# Designing an antibody Fv against an aromatic compounds catabolism protein

How can a binder cover a surface that mixes charged side chains, greasy patches and exposed backbone? Each needs a different chemical partner. That is the problem posed by this site on an aromatic compounds catabolism protein from Rhodospirillales. All structures and binding outcomes here are computed, not measured.

Target sequence: MSSSDEPIDVADLVGFSAHLDLHLVEWSENFARMEVKVRGIHLNRSGIVHGGLYATLLDAAAGYTGVWTPPGADPKRAITLSLTTNYLGKTAAGKVICTSRCIGGGRSIFYAEGSVHDDQGQLLATGQSTHRIRTTWVPPAAEEASS

Starting Fv: VH: QVQLQQSGAELVKPGASVKLSCKASGYTFAYADMYWVKQRPGQGLEWIGEILPRRGTTNFNEKFKSKATLTVDKSSSTAYMQLSSLTSEDSAVYYCTRRLVNDYWGQGTLVTVSA VL: DIQMTQSPASLSVSVGETVTITCRASENINKLLAWYQQKQGKSPQLLVYAASRLADGVPSRFSGSGSGTQYSLKINSLQSEDFGSYYCQHLYGNPSTFGGGTKLEIK

Predicted structure:
């Protein structure tokens, strides 16, 4: 029943992240936390979580950290310029949790670091990334929602 | 086994300071933020602030910024909160909780400020 | 600051009844909301996160729903172990404020 004219909120996950069933669970200035419950689509052929899922979480969570806006403010988006990931552990089930923090930047560029954990809190991966802020971002036209 | 073990109850005088501890075990301490939460007797919950052990970086509820100081000792996996210039308004139970899954809370530390 | 208005403040109910607790946020919080249960003398325990997702080990009689500024926790077929206090918390910006709480008493 959504109107074809409603824009997609920056906090809503779409496309690749939504397909992977990622969830934003906390978002504040310079901080984001995302989670996913492991399902078959997340596993590699050896039956453990694909390293690409960790990179996706690191990329997605980091992108939120520099663009938090208070309610009512104009939305912003980030574009990832680089992401470096270290893979440190493995898991095959349960939840995977990514926390990311903006650690510096200027008016149009920010840097983030993040970590990925299993549901016991053991470290699975770390990442550092650089992002560009798009302050003129306009939500996609609602033509997709009207199809 | 994830555990957050908090220090014991404190009875303190107005104007004094107290340092509460929260010892973590069973997870990668350095990479998970630690929250602190206040609950006055019979009252609701208030978020105080947080610390990321790896960097020592903190973020506070503005209401508590001059009241609370957060630190960590990574070698003992222990987070600390010091409360300064205590008044009767500071009498409360204080909880630590990790900001990873929010399903592990310490048992709470009762602070009683009494002349 | 984003304020959370939780209602009712208290509720007396019998085992087997269905209970709904509500939280209203002063601003859109984008489903970034958690529910906690606190039993007398114990620390809070997470029940629901991201507005509608159950924490591990939470019985299916608990459910969360809502979006925007309006959120609910529902307990179907209340059990005796469900009494205690319930709190919502938004996780959209600092401070991450809590609702005032709902004390659930078993009649």
């Amino acid at each position: 029943m959504s109107s074809s004219d409603e824009p997609i909120d920056v906090a809503d996950l779409v496309g690749f992240s939504a397909h992977l069933d990622l969830h934003l669970v906390e978002w504040s200035e310079n901080f984001a936390r995302m989670e996913v419950k492991v399902r078959g689509i997340h596993l590699n052929r050896s039956g453990i979580v694909h390293g690409g899922l960790y990179a996706t979480l690191l990329d997605a969570a980091a992108g939120y950290t520099g663009v938090w806006t208070p309610p009512g403010a104009d939305p912003k988006r980030a574009i990832t310029l680089s992401l470096t990931t270290n893979y440190l552990g493995k898991t095959a089930a349960g939840k995977v949790i990514c926390t990311s923090r903006c650690i510096g930047g200027g008016r149009s560029i920010f840097y983030a670091e993040g970590s990925v954990h299993d549901d016991q809190g053991q470290l699975l991966a770390t990442g550092q990334s650089t992002h560009r802020i798009r302050t003129t971002w306009v939500p996609p036209a609602a033509e997709e929602a009207s199809s | 086994q994830v555990q957050l073990q908090q220090s014991g109850a404190e009875l303190v005088k107005p104007g004094a300071s107290v340092k509460l501890s929260c010892k973590a075990s069973g997870y990668t301490f350095a990479y998970a933020d630690m929250y602190w939460v206040k609950q006055r007797p019979g009252q609701g919950l208030e978020w105080i602030g947080e610390i990321l052990p790896r960097r020592g970086t903190t973020n506070f509820n503005e209401k508590f910024k001059s009241k609370a100081t957060l630190t960590v000792d990574k070698s003992s996996s222990t987070a600390y909160m010091q409360l300064s210039s205590l008044t009767s308004e500071d009498s409360a139970v204080y909880y630590c909780t990790r900001r990873l899954v929010n399903d592990y809370w310490g048992q709470g530390t009762l602070v009683t400020v009494s002349a | 600051d984003i304020q959370m208005t939780q209602s009712p403040a208290s509720l007396s109910v019998s085992v087997g009844e269905t209970v709904t607790i509500t939280c209203r946020a002063s601003e859109n919080i984008n489903k970034l909301l958690a529910w906690y249960q606190q039993k007398q003398g114990k620390s809070p325990q997470l029940l629901v996160y991201a507005a509608s997702r159950l924490a591990d080990g939470v019985p299916s009689r608990f459910s969360g729903s809502g979006s925007g500024t309006q959120y609910s926790l529902k307990i179907n077929s209340l059990q005796s172990e469900d009494f205690g206090s319930y709190y919502c918390q938004h996780l959209y910006g600092n401070p991450s404020t809590f609702g005032g709480g709902t004390k659930l008493e078993i009649k």

Binder residues are labelled VH or VL and numbered sequentially along each chain, not by an antibody scheme. Each round modifies the parent, the best design so far.

## CDR-H1, CDR-L3 and their surroundings

Round 1. VH Tyr31 rests against target Ser115, Leu123 and Thr126, and VL Gly93 hydrogen-bonds backbone to backbone with target Trp27. Would VH Tyr31→Thr/VL Gly93→Val beat the parent?

Prediction: Probably not; it falls far short, with no reliable binding pose. Threonine may be too short to cover the patch, and valine may strain the backbone pairing.

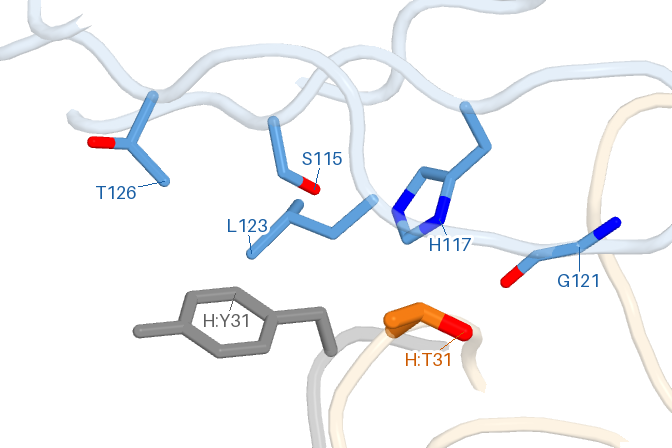
VH Tyr31→Thr overlaid on the parent's pose near target Ser115, Leu123 and Thr126, with the old side chain gray, the new orange and the target blue. The close-ups each come from a single predicted structure, whose polar contacts are dashed; only those that persist from model to model count as bonds in the text.

Round 2. VL Tyr92 lies against target Trp27, Trp68 and Pro71 and hydrogen-bonds to the Thr69 backbone, while VL Asn94 grazes target Ser28. Is VL Tyr92→Val/VL Asn94→Pro an improvement or a regression?

Prediction: A large regression, without a dependable pose. Valine probably underfills the ring-lined patch, and proline may distort the loop.

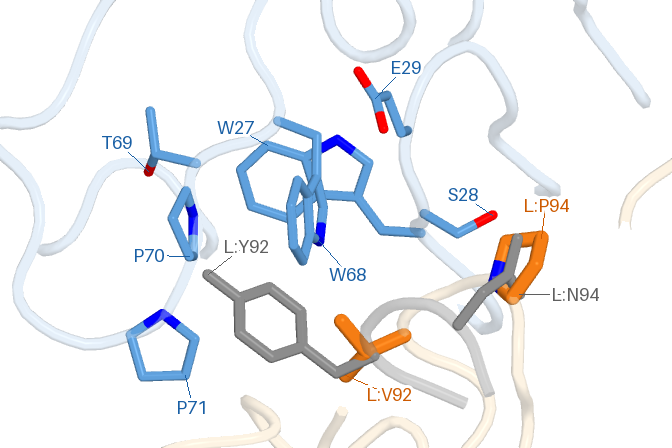
VL Tyr92→Val/VL Asn94→Pro overlaid on the parent's pose near target Trp27, Ser28, Trp68 and Pro71.

Round 3. VH Thr28 hydrogen-bonds to the backbone of target Gly121 and Leu123 and leans on Leu123, while VH Leu52 brushes target Arg101. Is VH Thr28→Ser/VH Leu52→Tyr favourable for binding?

Prediction: Yes, and this becomes the parent. VH Ser28 keeps the hydrogen bonds but stops leaning on Leu123. VH Tyr52 lies against target Arg101 and hydrogen-bonds to Glu113, and VH Arg55 reaches target Ile103. A ring beside arginine plausibly helps, though neither substitution is tested alone.

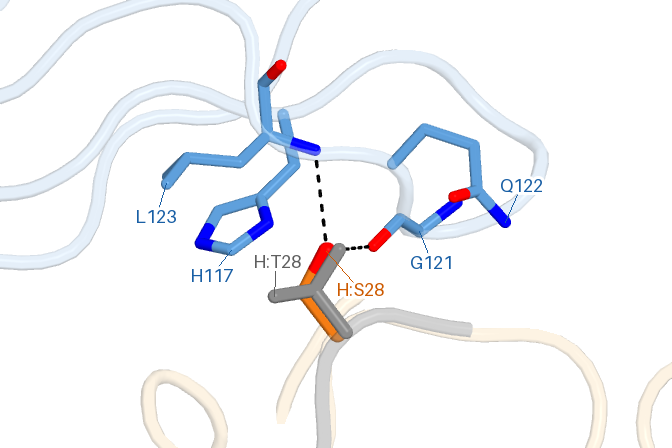
VH Thr28→Ser beside target Gly121, Gln122 and Leu123.

## The strand faces and their rim

Round 4. The backbone of VH Gly26 hydrogen-bonds to target Gln122. That of VH Leu100 bonds to target Arg33, and its side chain meets Ile97 and His117. How does VH Gly26→Arg/VH Leu100→Glu alter recognition?

Prediction: Recognition worsens sharply, and no convincing pose emerges. Burying a carboxylate beside isoleucine is probably costly, and arginine may not suit the glycine position.

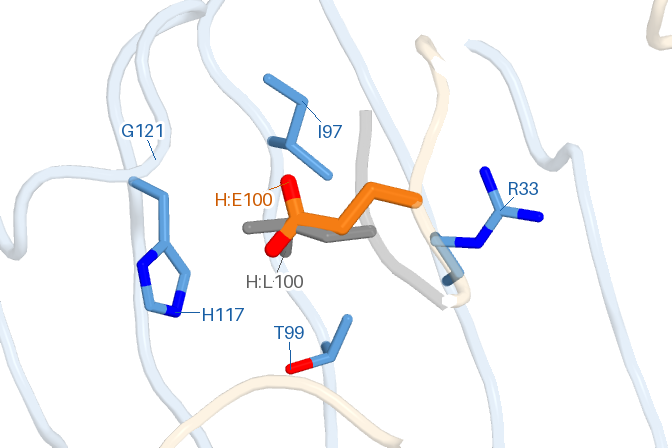
VH Leu100→Glu overlaid on the parent's pose near target Arg33, Ile97 and His117.

Round 5. VH Tyr27 touches target Gly121. VL Tyr49 covers target Val25 and Glu35 and hydrogen-bonds to Glu35 and Lys95. Would VH Tyr27→Lys/VL Tyr49→Trp outdo the parent?

Prediction: Probably not; it falls short. VH Lys27 finds no lasting partner. VL Trp49 adds contact with target His23 but loses the tyrosine's hydrogen bonds, and VH Ser28 loses part of its hold on the target backbone. The extra ring surface apparently does not compensate.

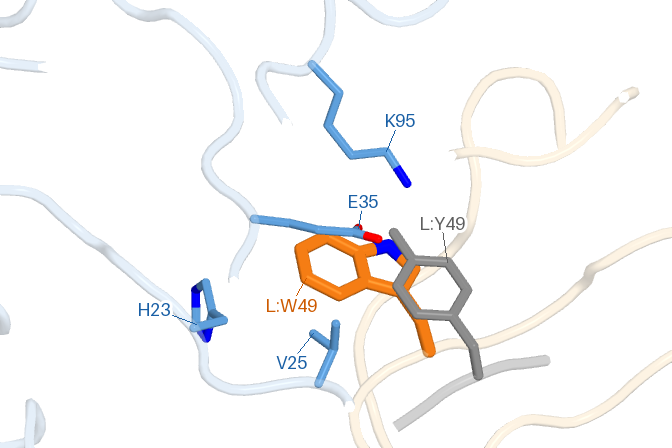
VL Tyr49→Trp beside target His23, Val25, Glu35 and Lys95.

Round 6. VH Asp33 forms a salt bridge with target Arg101, as does VL Asp56 with target Lys95. Is VH Asp33→Gly/VL Asp56→Asn a step forward or back?

Prediction: A long step back, with no trustworthy pose. Both substitutions remove an acid facing a basic residue, so lost charge pairing is the likely cause.

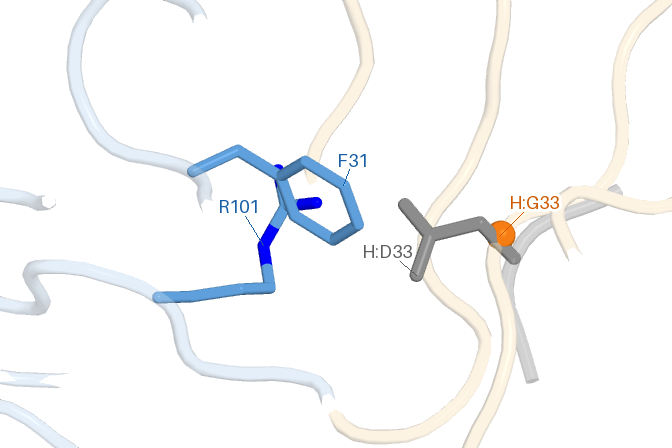
VH Asp33→Gly overlaid on the parent's pose near target Phe31 and Arg101.

Round 7. VH Tyr52 meets target Arg101 and Glu113, and VL Tyr92 sits against target Trp27, Trp68 and Pro71. Could you say whether VH Tyr52→Phe/VL Tyr92→Leu helps binding?

Prediction: No, it is strongly unfavourable, and the pose is uncertain. Phenylalanine cannot hydrogen-bond to Glu113, and leucine offers no flat ring to the tryptophans. Either could matter.

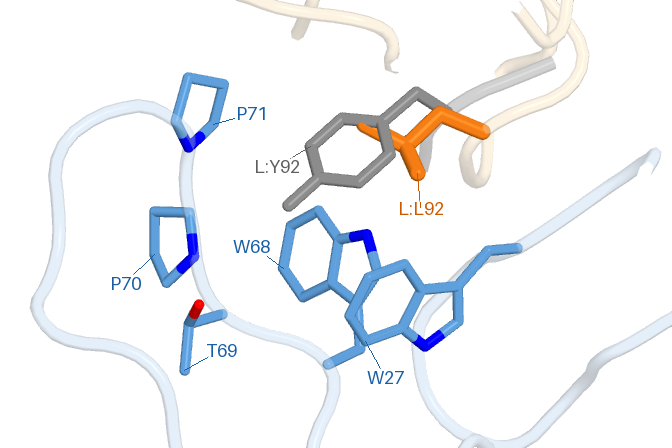
VL Tyr92→Leu overlaid on the parent's pose near target Trp27, Trp68 and Pro71.

Round 8. VH Ser28 bonds to the backbone of target Gly121 and Leu123. VH Arg99 pairs with target Glu26 and touches Phe31. What does VH Ser28→Ala/VH Arg99→Asn do to recognition?

Prediction: Recognition is much poorer, and the model settles on no credible pose. Losing both a hydroxyl and a long cationic side chain probably weakens separate anchors.

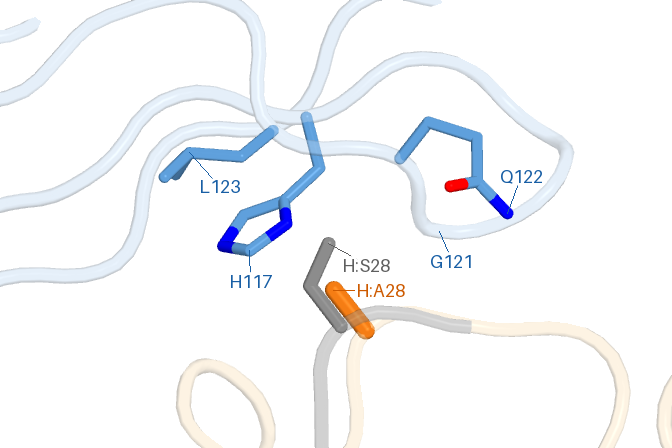
VH Ser28→Ala overlaid on the parent's pose near target Gly121 and Leu123.

Round 9. VL Tyr49 contacts target Val25, Glu35 and Lys95. VL Arg53 hydrogen-bonds to target His23 and forms a salt bridge with Glu35. If built, would VL Tyr49→Val/VL Arg53→Asn bind better than the parent?

Prediction: Probably not; it trails badly. VL Val49 only skims the surface, VL Asn53 holds no stable contact, and VH Ser28 loses its backbone partners. The shorter side chains seem unable to span the gap.

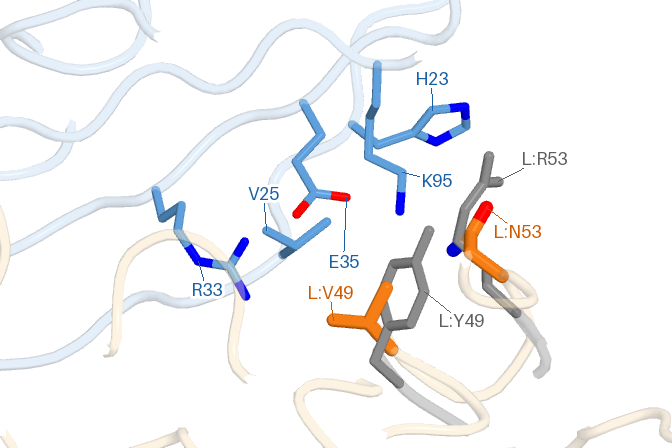
VL Tyr49→Val/VL Arg53→Asn beside target His23, Val25, Glu35 and Lys95.

## The target's Gly121 loop and tryptophan patch

Round 10. VH Ser28 bonds to target Gly121 and Leu123, and VH Tyr31 covers target Ser115, His117, Leu123 and Thr126. Is VH Ser28→Arg/VH Tyr31→Gly an improvement or a regression?

Prediction: A large regression. VH Arg28 touches Gly121 without hydrogen-bonding, and VH Gly31 scarcely reaches His117. As in rounds 1 and 8, losing the ring or the hydroxyl probably loosens CDR-H1.

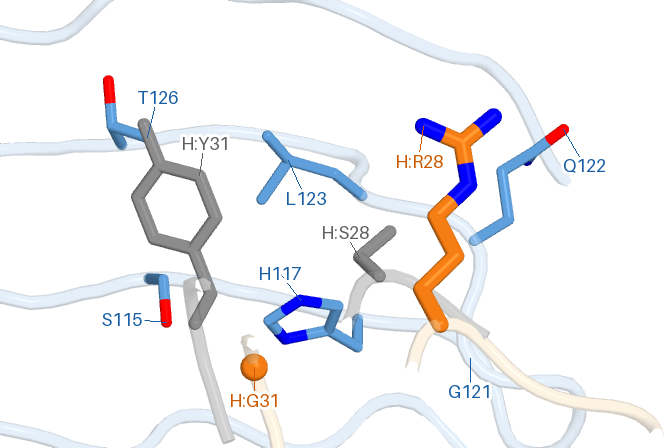
VH Ser28→Arg/VH Tyr31→Gly beside target His117, Gly121, Leu123 and Thr126.

Round 11. VH Leu100 nestles against target Ile97 and His117, and VL Tyr92 against target Trp27, Trp68 and Pro71. Is VH Leu100→Tyr/VL Tyr92→His a favourable change?

Prediction: No, it is markedly unfavourable. VH Tyr100 keeps leucine's contacts and adds target Gly121 and the Asp118 backbone. VL His92 hydrogen-bonds to both tryptophans but loses Pro71 and Thr69. The contacts do not readily explain so large a drop, though histidine may be too polar here.

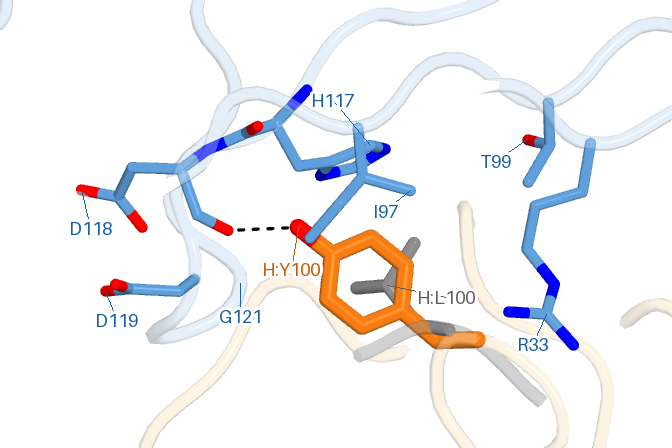
VH Leu100→Tyr beside target Ile97, His117, Asp118 and Gly121.

Round 12. VL Tyr92 occupies the tryptophan patch and bonds to the target Thr69 backbone, while VL Asn94 just reaches target Ser28. How does VL Tyr92→Phe/VL Asn94→Arg alter recognition?

Prediction: Recognition improves, and this becomes the parent. VL Phe92 retains Trp27, Trp68 and Pro71 without the Thr69 bond. VL Arg94 lies along target Ser28 and hydrogen-bonds to the Glu29 backbone, and VL Gly93 gains a bond to Ser28. The hydroxyl seems dispensable and arginine's reach may help, but their shares are unknown.

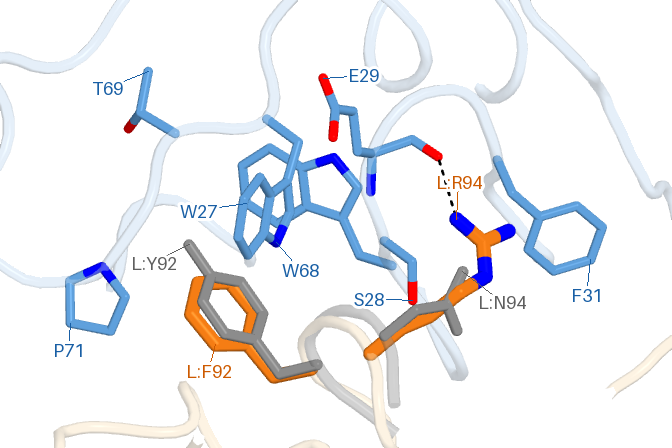
VL Tyr92→Phe/VL Asn94→Arg beside target Trp27, Ser28, Glu29, Trp68 and Pro71.

Round 13. VH Gly26 bonds to target Gln122, and VL Phe92 meets target Trp27, Trp68 and Pro71. Would VH Gly26→Val/VL Phe92→Trp beat the parent?

Prediction: Probably not; it falls short. VH Val26 makes no persistent contact, VL Trp92 loses Pro71, and VH Ser28 loses some backbone bonds. Either larger side chain may displace its loop.

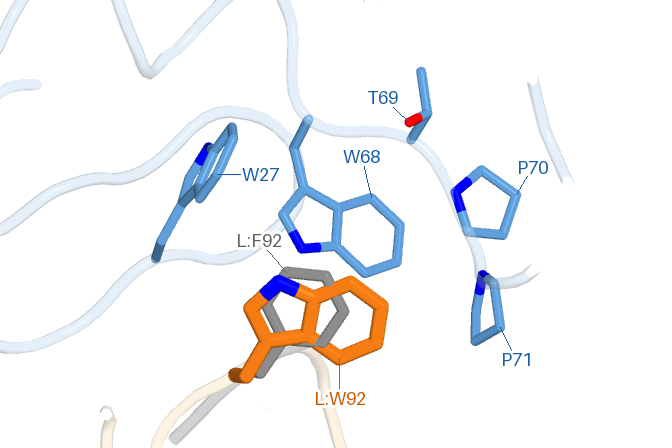
VL Phe92→Trp beside target Trp27, Trp68 and Pro71.

Round 14. VL Ala50 grazes target Leu24 and Val25, and the VL Gly93 backbone bonds to target Trp27 and Ser28. Is VL Ala50→Ser/VL Gly93→Val an improvement or a regression?

Prediction: A regression. VL Ser50 gains a hydrogen bond to the Val25 backbone, but VL Val93 trades its backbone bonds for contact with target Trp68. Together with round 1, this suggests the pairing needs glycine's small size or flexibility.

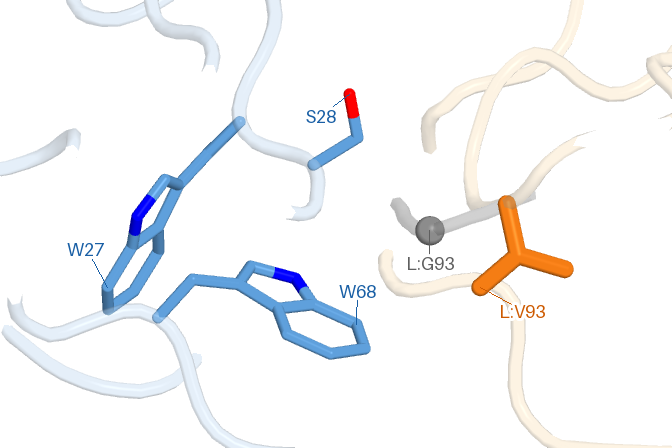
VL Gly93→Val beside target Trp27, Ser28 and Trp68.

## What the target asks of a binder

The best design, from round 12, carries VH Thr28→Ser/VH Leu52→Tyr/VL Tyr92→Phe/VL Asn94→Arg. It is predicted to bind far better than the start, with a confidently modelled interface.

Final Fv: VH: QVQLQQSGAELVKPGASVKLSCKASGYSFAYADMYWVKQRPGQGLEWIGEIYPRRGTTNFNEKFKSKATLTVDKSSSTAYMQLSSLTSEDSAVYYCTRRLVNDYWGQGTLVTVSA VL: DIQMTQSPASLSVSVGETVTITCRASENINKLLAWYQQKQGKSPQLLVYAASRLADGVPSRFSGSGSGTQYSLKINSLQSEDFGSYYCQHLFGRPSTFGGGTKLEIK

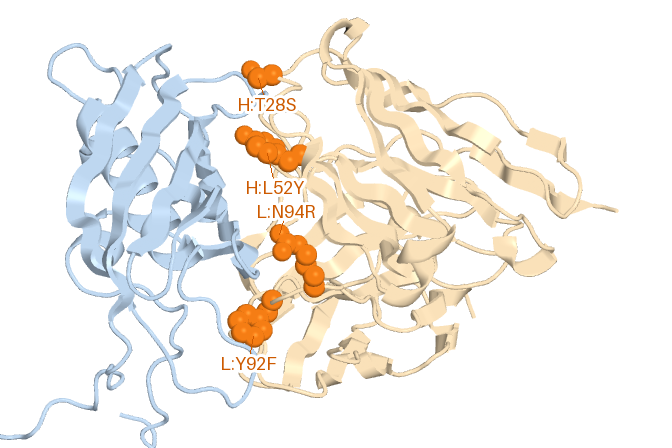
The final complex, with the target pale blue, the binder pale orange and side chains that differ from the start as orange spheres.

Because substitutions come in pairs, preferences at single positions are inferences. For packing, the predictions favor phenylalanine or tyrosine at VL 92 against target Trp27, Trp68 and Pro71, leucine at VH 100, and tyrosines at VH 31, VH 52 and VL 49.

The target's exposed backbone appears to suit a small hydroxyl side chain at VH 28, glycine at VL 93 and arginine at VL 94. Its charges call for opposite partners: VH Asp33 for target Arg101, VL Asp56 for Lys95, VH Arg99 for Glu26, VL Arg53 for Glu35, and VH Arg54 and Arg55 for Glu113.

The predictions argue against removing salt bridges, shrinking the contact rings, enlarging VH Gly26 or VL Gly93, and placing an acid at VH 100.